# Side-chain changes in a nanobody designed against the NrdR ATP-cone domain

The target was the ATP-cone domain of the transcriptional repressor NrdR from Anaeromyxobacter sp.

Target sequence: PQVVKKDGRREAFDRAKIVEGVATACQKRPVSTEQVEALVSAVERQVQELGEREIRTTVIGEAVMQRLRTLDEVAYVRFASVYRAFRDVGE

Starting nanobody, numbered sequentially along the chain: EVQLVESGGGLVQPGRSLTLSCAASGSTFSGAVAGWYRQAPGKQRELVAAIWFLFTNYADSVKGRFTISRDNAKNSIYLQMNSLRPEDTALYYCARIGPFSPEPAYWGQGTQVTVSS

The two are predicted to dock like this:
């Protein structure tokens, strides 16, 4: 699907960007590469099952945060703090 | 060790376009908060555009005219500036801000953009 940014611009869904963001939040945490990949695959599946041609970035961001909270609370806090700063700015 | 090198600035007429580029070495933009700031003479430095993860953010004064993008393969960020106005005249800085302590923020030297007839 196409990913729709806050400003209305569209990009193709890029799994690698999601992996990079999750991996960065998990730096120096007891989270394996396999766990990161599994999380991203679950988010990807969730997005696909919506069946939408266009998905807002916030749908993806929320899906990542929900799963990170279960996986590692420190990684979750890291990701959530940056995400909220970006989501709040420009709203 | 970390270096950010901006390019693409110049003198242009109002209504024209420019693309600014910023290449990083010694660190990556992947996973980081990256963006463009500008400072006009006698003014405070202000955020123009930022990118992180899947999100972008823009100053109100540039929304609809400027677009930030990132190319991880080239370890670069870009600023496409359309419909330029004289008030966009400024020194434009690239920044990489590690989202997590203790990584410091890194700044480029700046590239001048001048919009005048």
């Amino acid at each position: 699907p196409q990913v729709v940014k806050k400003d209305g611009r569209r990009e193709a869904f890029d799994r690698a960007k999601i992996v990079e963001g999750v991996a960065t939040a998990c730096q120096k945490r007891p989270v394996s590469t396999e766990q990161v990949e599994a999380l991203v695959s679950a988010v990807e599946r969730q997005v696909q099952e919506l069946g939408e041609r266009e998905i807002r970035t916030t749908v993806i961001g929320e899906a990542v945060m929900q799963r990170l909270r279960t996986l590692d609370e420190v990684a979750y806090v890291r990701f959530a703090s940056v995400y909220r700063a970006f989501r709040d700015v420009g709203e | 060790e970390v270096q950010l090198v901006e390019s693409g600035g110049g003198l242009v007429q109002p209504g024209r376009s420019l693309t600014l580029s910023c290449a990083a070495s010694g660190s990556t933009f992947s996973g980081a908060v990256a963006g463009w700031y500008r400072q006009a003479p006698g003014k405070q430095r202000e955020l123009v555009a930022a990118i992180w993860f899947l999100f972008t953010n823009y100053a109100d004064s540039v929304k609809g005219r400027f677009t930030i993008s990132r190319d991880n393969a080239k370890n670069s960020i870009y600023l496409q500036m359309n419909s330029l106005r004289p008030e966009d005249t400024a020194l434009y800085y690239c920044a990489r801000i590690g989202p997590f302590s203790p990584e410091p923020a890194y700044w480029g030297q700046g590239t001048q953009v001048t919009v005048s007839s």

Every structure and binding effect described here was computed rather than measured.

## Variant 1: A32->G and W52->F

In the starting binder, the first baseline, A32 in CDR1 had no steady target contact, while W52 in CDR2 lay against target helix residues F79, V82, Y83 and F86. With A32->G and W52->F, recognition was predicted to continue about unaltered, so the baseline stayed.

F52 kept the same partners, and G32 grazed target V82. A smaller aromatic ring apparently sufficed for this largely hydrophobic patch.

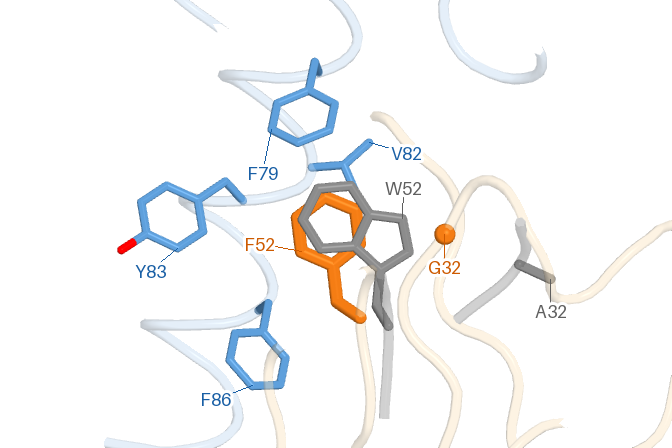
W52->F and A32->G, with old side chains gray, new ones orange, and target F79, V82, Y83 and F86 blue. Throughout, dashed lines are the polar contacts of just the one model drawn; the text counts only contacts that most of the models share.

## Variant 2: F53->Y and N57->K

In CDR2, F53 touched target I18 and F79, and N57 touched target F86 and V89. Together, F53->Y and N57->K were a predicted impairment and were dropped.

Y53 added target K17 and G21, while K57 kept the asparagine's partners. Placing a hydroxyl in nonpolar surroundings may have been costly, but neither change was isolated.

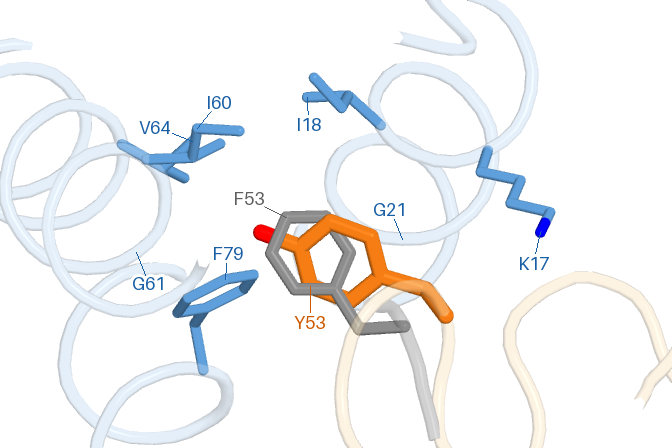
F53->Y with target K17, I18, G21 and F79.

## Variant 3: W52->F and T56->Q

W52->F at the hydrophobic patch came with T56->Q, at a CDR2 residue that brushed target K5, K6, D7 and F86. Modelled binding probably deteriorated, and the baseline stood.

F52 again kept its partners and Q56 made only glancing contacts, while binder F100 lost target T24 and A25. Neither change could be singled out.

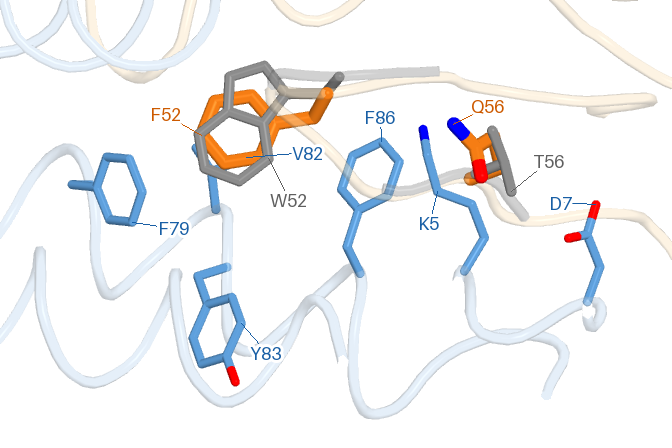
W52->F and T56->Q with target K5, D7, F79, V82, Y83 and F86.

## Variant 4: Y58->K and F100->W

Y58 in CDR2 grazed target D7, and F100 in CDR3 rested on target T24, A25, R78 and V82. Introduced together, Y58->K and F100->W were about neutral for predicted binding and were not kept.

K58 formed a salt bridge with target D7, whereas W100 retained only target R78. The gain and loss may have cancelled.

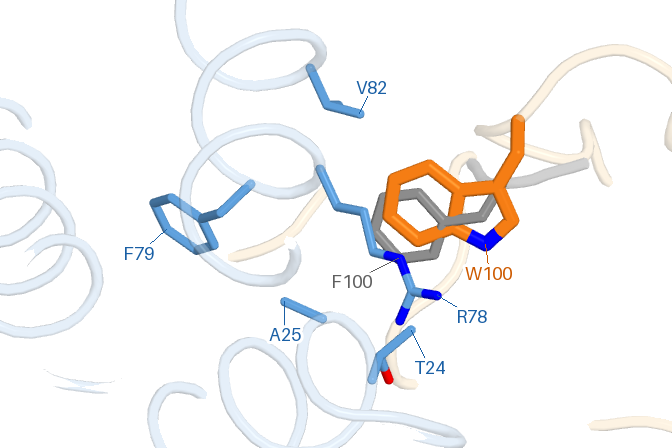
F100->W with target T24, A25, R78 and V82.

## Variant 5: A50->M and W52->M

A50 in CDR2 sat against target F86, part of the patch covered by binder W52. The A50->M and W52->M variant showed greatly reduced predicted binding and was discarded.

No reliable pose emerged. Methionine may have crowded the alanine's space, or replaced a flat aromatic ring poorly.

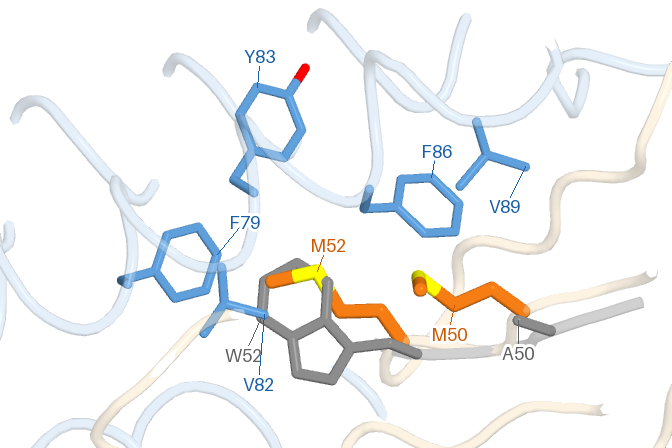
W52->M and A50->M with target F79, V82, Y83 and F86.

## Variant 6: W52->Y and L54->Y

Binder W52 covered the hydrophobic patch, and nearby L54 touched target K17, T57 and I60. The model said W52->Y with L54->Y weakened the interface, so the baseline remained.

The binder's placement was uncertain, leaving no trustworthy contacts. A buried hydroxyl at 52 or excess bulk at 54 could have been responsible.

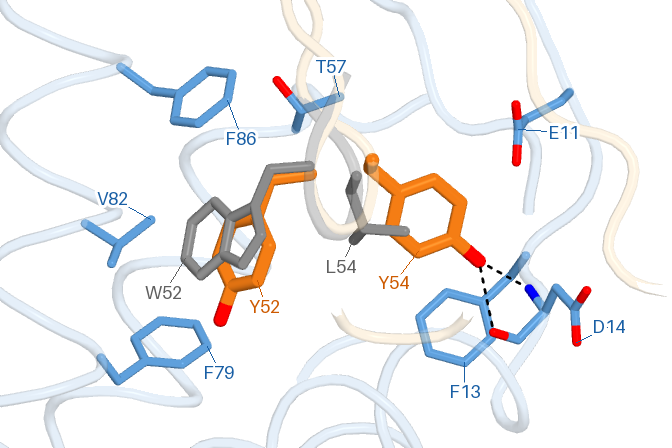
L54->Y and W52->Y with target F13, T57, F79, V82 and F86.

## Variant 7: V33->L and F53->Y

V33 in CDR1 touched target F86, and binder F53 lay against target I18 and F79. With V33->L and F53->Y, recognition was predicted to deteriorate sharply, and the pair was not adopted.

The complex could not be modelled confidently. Both side chains grew and may have fitted this baseline poorly.

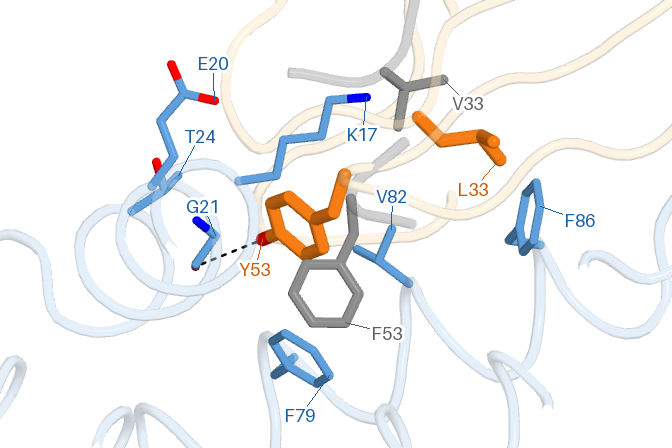
F53->Y and V33->L with target E20, G21, T24, V82 and F86.

## Variant 8: I97->G and A105->P

Neither I97 nor A105, both in CDR3, contacted the target steadily. I97->G with A105->P was a predicted wash and was set aside.

The new residues also stayed off the target. Binder Y58 gained hydrogen bonds to target R9 and E91, perhaps offsetting binder F100's loss of target T24 and A25.

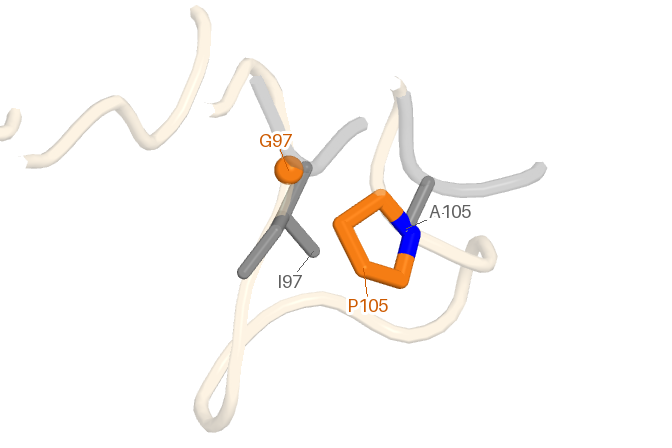
I97->G and A105->P, with no target residue near enough to draw.

## Variant 9: N57->K and I97->A

Binder N57 lay against target F86 and V89, while binder I97 had no steady target partner. Introduced together, N57->K and I97->A improved predicted binding and entered the baseline.

K57 kept the same partners, and A97 stayed off the target. Binder Y58 gained a hydrogen bond to target R9. In CDR3, F100 lost target A25 but formed a backbone hydrogen bond to target S81, and P102 reached target A85. Alanine may have let this loop settle differently, though its effect was not isolated.

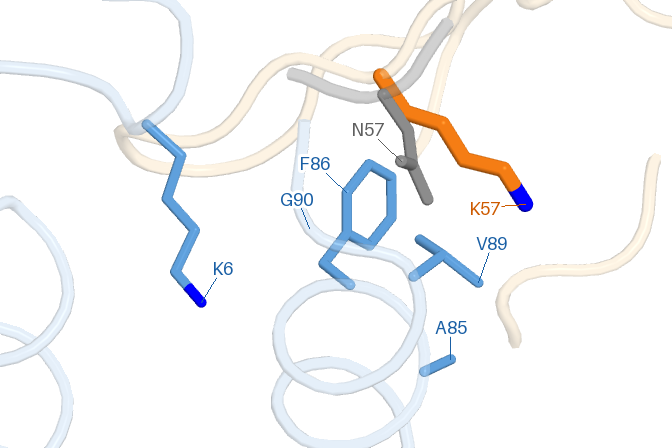
N57->K with target K6, A85, F86 and V89.

## Variant 10: W52->I and K57->W

Binder W52 covered the hydrophobic patch, and binder K57 touched target F86 and V89. The W52->I and K57->W variant showed far weaker computed binding and was rejected.

There was no dependable pose. As in variant 5, losing the aromatic ring at 52 was a plausible cause, although a bulky tryptophan at 57 could also have interfered.

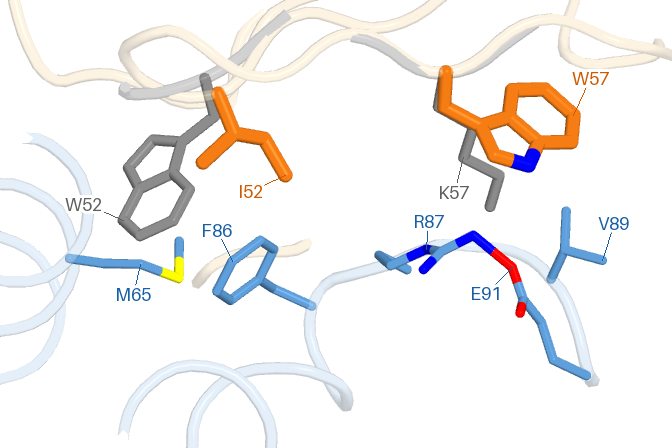
W52->I and K57->W with target F86, R87 and V89, the old binder laid onto the new pose.

## Variant 11: S30->N and F100->E

S30 in CDR1 hydrogen-bonded to target E20. Binder F100 touched target T24 and R78, with its backbone bonded to target S81. The model said S30->N and F100->E left interface strength about intact, and neither was retained.

N30 touched target E20 without the hydrogen bond, while E100 formed a salt bridge with target R78. Charge pairing may have compensated for lost packing and hydrogen bonds.

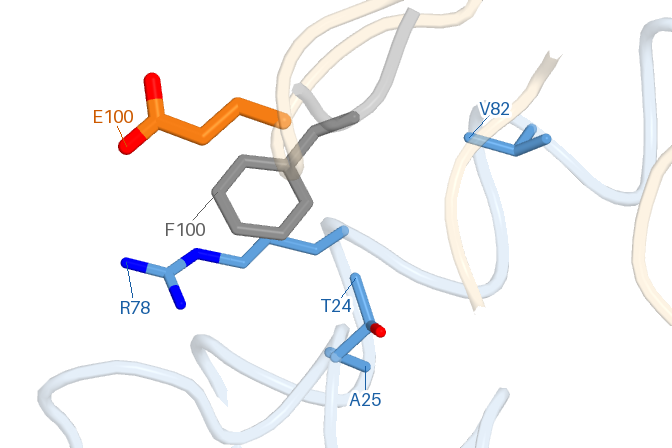
F100->E with target T24, A25, R78 and V82.

## Variant 12: K57->D and P104->F

Binder K57 rested on target F86 and V89, and P104 in CDR3 made no steady contact. With K57->D and P104->F, recognition was predicted to improve, and this became the baseline.

D57 traded those partners for a salt bridge with target K6, while F104 stayed off the target. The charge pair may have helped, but an indirect effect of F104 on its loop was also possible.

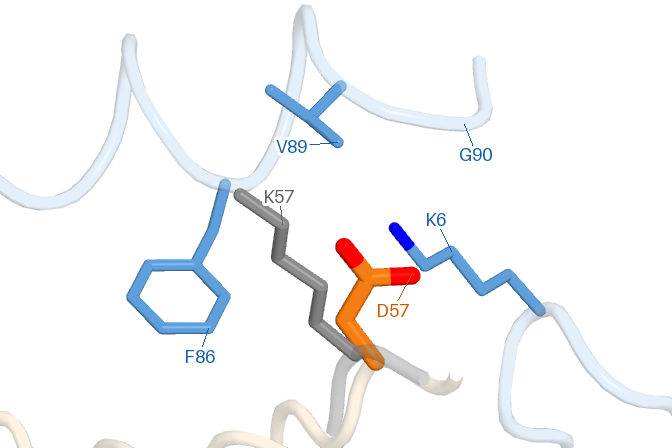
K57->D with target K6, F86, V89 and G90.

## Variant 13: F53->Y and P99->L

Binder F53 now touched target I18, G21 and F79, while P99 in CDR3 had no steady partner. F53->Y with P99->L came out as a computed wash, leaving the baseline in place.

Y53 lay against target E20 and G21 and hydrogen-bonded to target T24. L99 only skimmed target T24 and Q27. The new polar contact may have merely balanced the lost hydrophobic packing.

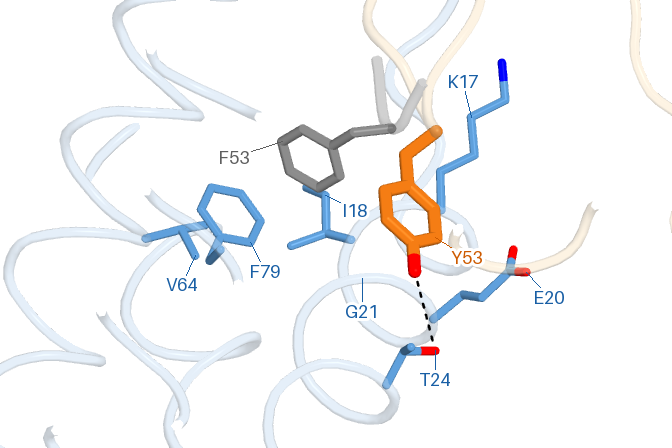
F53->Y with target I18, E20, G21, T24 and F79.

## Variant 14: V33->L and F53->Y

Binder V33 touched target F86, and binder F53 still met target I18, G21 and F79. For the V33->L and F53->Y variant, predicted binding improved slightly, and both changes were carried forward.

L33 kept target F86, and Y53 again hydrogen-bonded to target T24. The same pair had fared far worse in variant 7, before the binder carried D57, A97 and F104. Those intervening changes may have altered how the loops accommodated larger side chains.

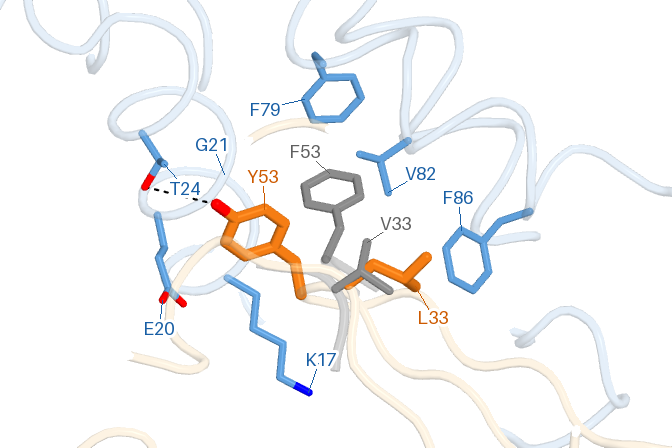
F53->Y and V33->L with target E20, G21, T24, V82 and F86.

## Variant 15: T28->G and D57->K

T28 in CDR1 had no steady contact, while binder D57 touched target F86 and paired with target K6. Introduced into this binder, T28->G and D57->K improved modelled binding and set a new baseline.

K57 gave up the salt bridge, kept target F86 and hydrogen-bonded to the backbone of target A85. Lysine's long chain and terminal amine may have suited that combination. G28 stayed off the target but could have relaxed CDR1.

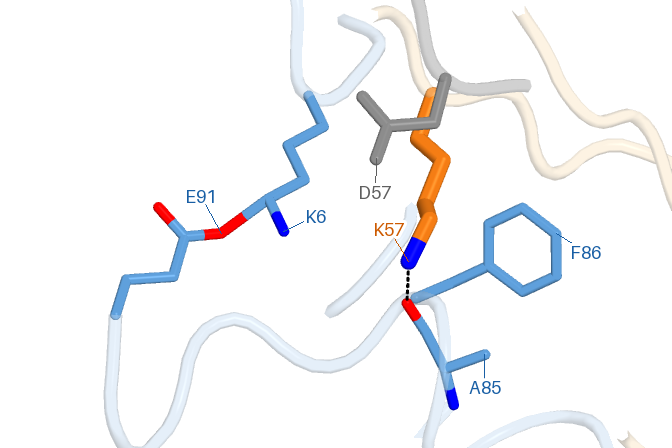
D57->K with target K6, A85, F86 and E91.

## Variant 16: T56->L and P102->Q

Binder T56 brushed target K5 and F86, and P102 in CDR3 sat against target S81. The T56->L and P102->Q variant showed greatly reduced predicted binding and was dropped.

L56 packed against target K5 and Q102 against target A85, but binder K57 lost its backbone partner at target A85. Binder L33 and F55 also lost target V82 and F79, respectively. The larger residues may have unsettled the central packing.

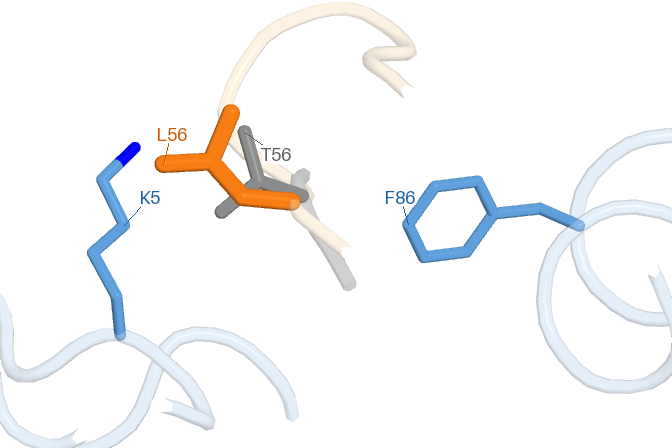
T56->L with target K5 and F86.

## Variant 17: Y53->F and K57->N

Binder Y53 hydrogen-bonded to target T24, and binder K57 to the backbone of target A85. Y53->F and K57->N restored the starting residues. The model said this greatly weakened the interface, so the baseline stayed.

F53 returned to target I18 and F79, and N57 hydrogen-bonded to the backbone of target F86 and V89. As in variant 16, binder L33 lost target V82 and binder F55 lost target F79, suggesting that new hydrogen bonds could not replace this packing.

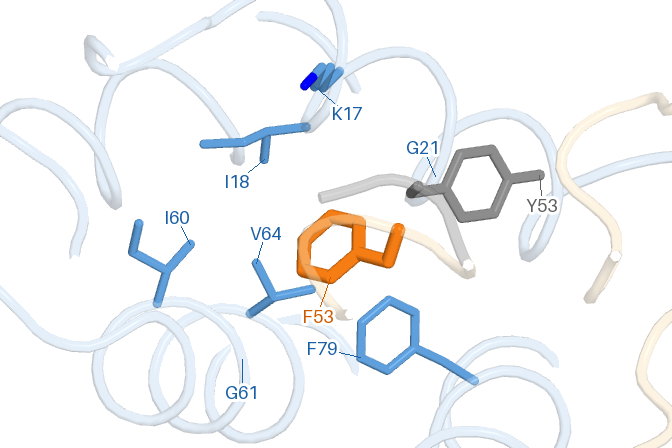
Y53->F with target I18, G21, I60 and F79.

## The final design

The best design was variant 15, carrying T28->G, V33->L, F53->Y, N57->K, I97->A and P104->F. Its predicted binding was far better than the starting design's, and its interface was confidently modelled.

Final sequence: EVQLVESGGGLVQPGRSLTLSCAASGSGFSGALAGWYRQAPGKQRELVAAIWYLFTKYADSVKGRFTISRDNAKNSIYLQMNSLRPEDTALYYCARAGPFSPEFAYWGQGTQVTVSS

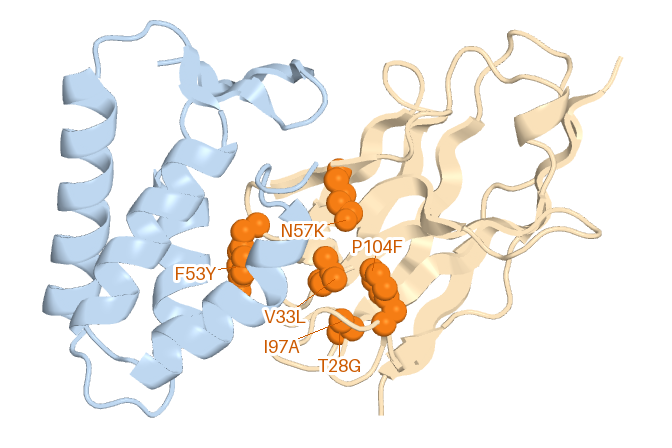
The whole final complex, with the target pale blue, the binder pale orange, and side chains that differ from the start as orange spheres.

## What this target wants from a binder

The predictions favored hydrophobic cover over target F79, V82, Y83 and F86, supplied by binder L33, a small A50, and aromatic W52 and F55. Beside these, binder L54 lay against target K17, I18, T57 and I60. Phenylalanine at binder position 52 was tolerated in one pairing and probably worse in another.

Around that core, they favored binder Y53 hydrogen-bonding to target T24 and binder K57 reaching the backbone of target A85, although both preferences depended on the surrounding sequence. Binder position 100, beside target R78, accepted aromatic or acidic side chains. Each plain gain also included a change without steady target contact, at binder position 97, 104 or 28, hinting that loop shape mattered.

The predictions disfavored pairs that removed the binder's aromatic ring at 52, enlarged 50 or 54, enlarged 56 and 102 together, or reverted 53 and 57 together. Because every change came with a partner, these cautions applied to combinations rather than single residues.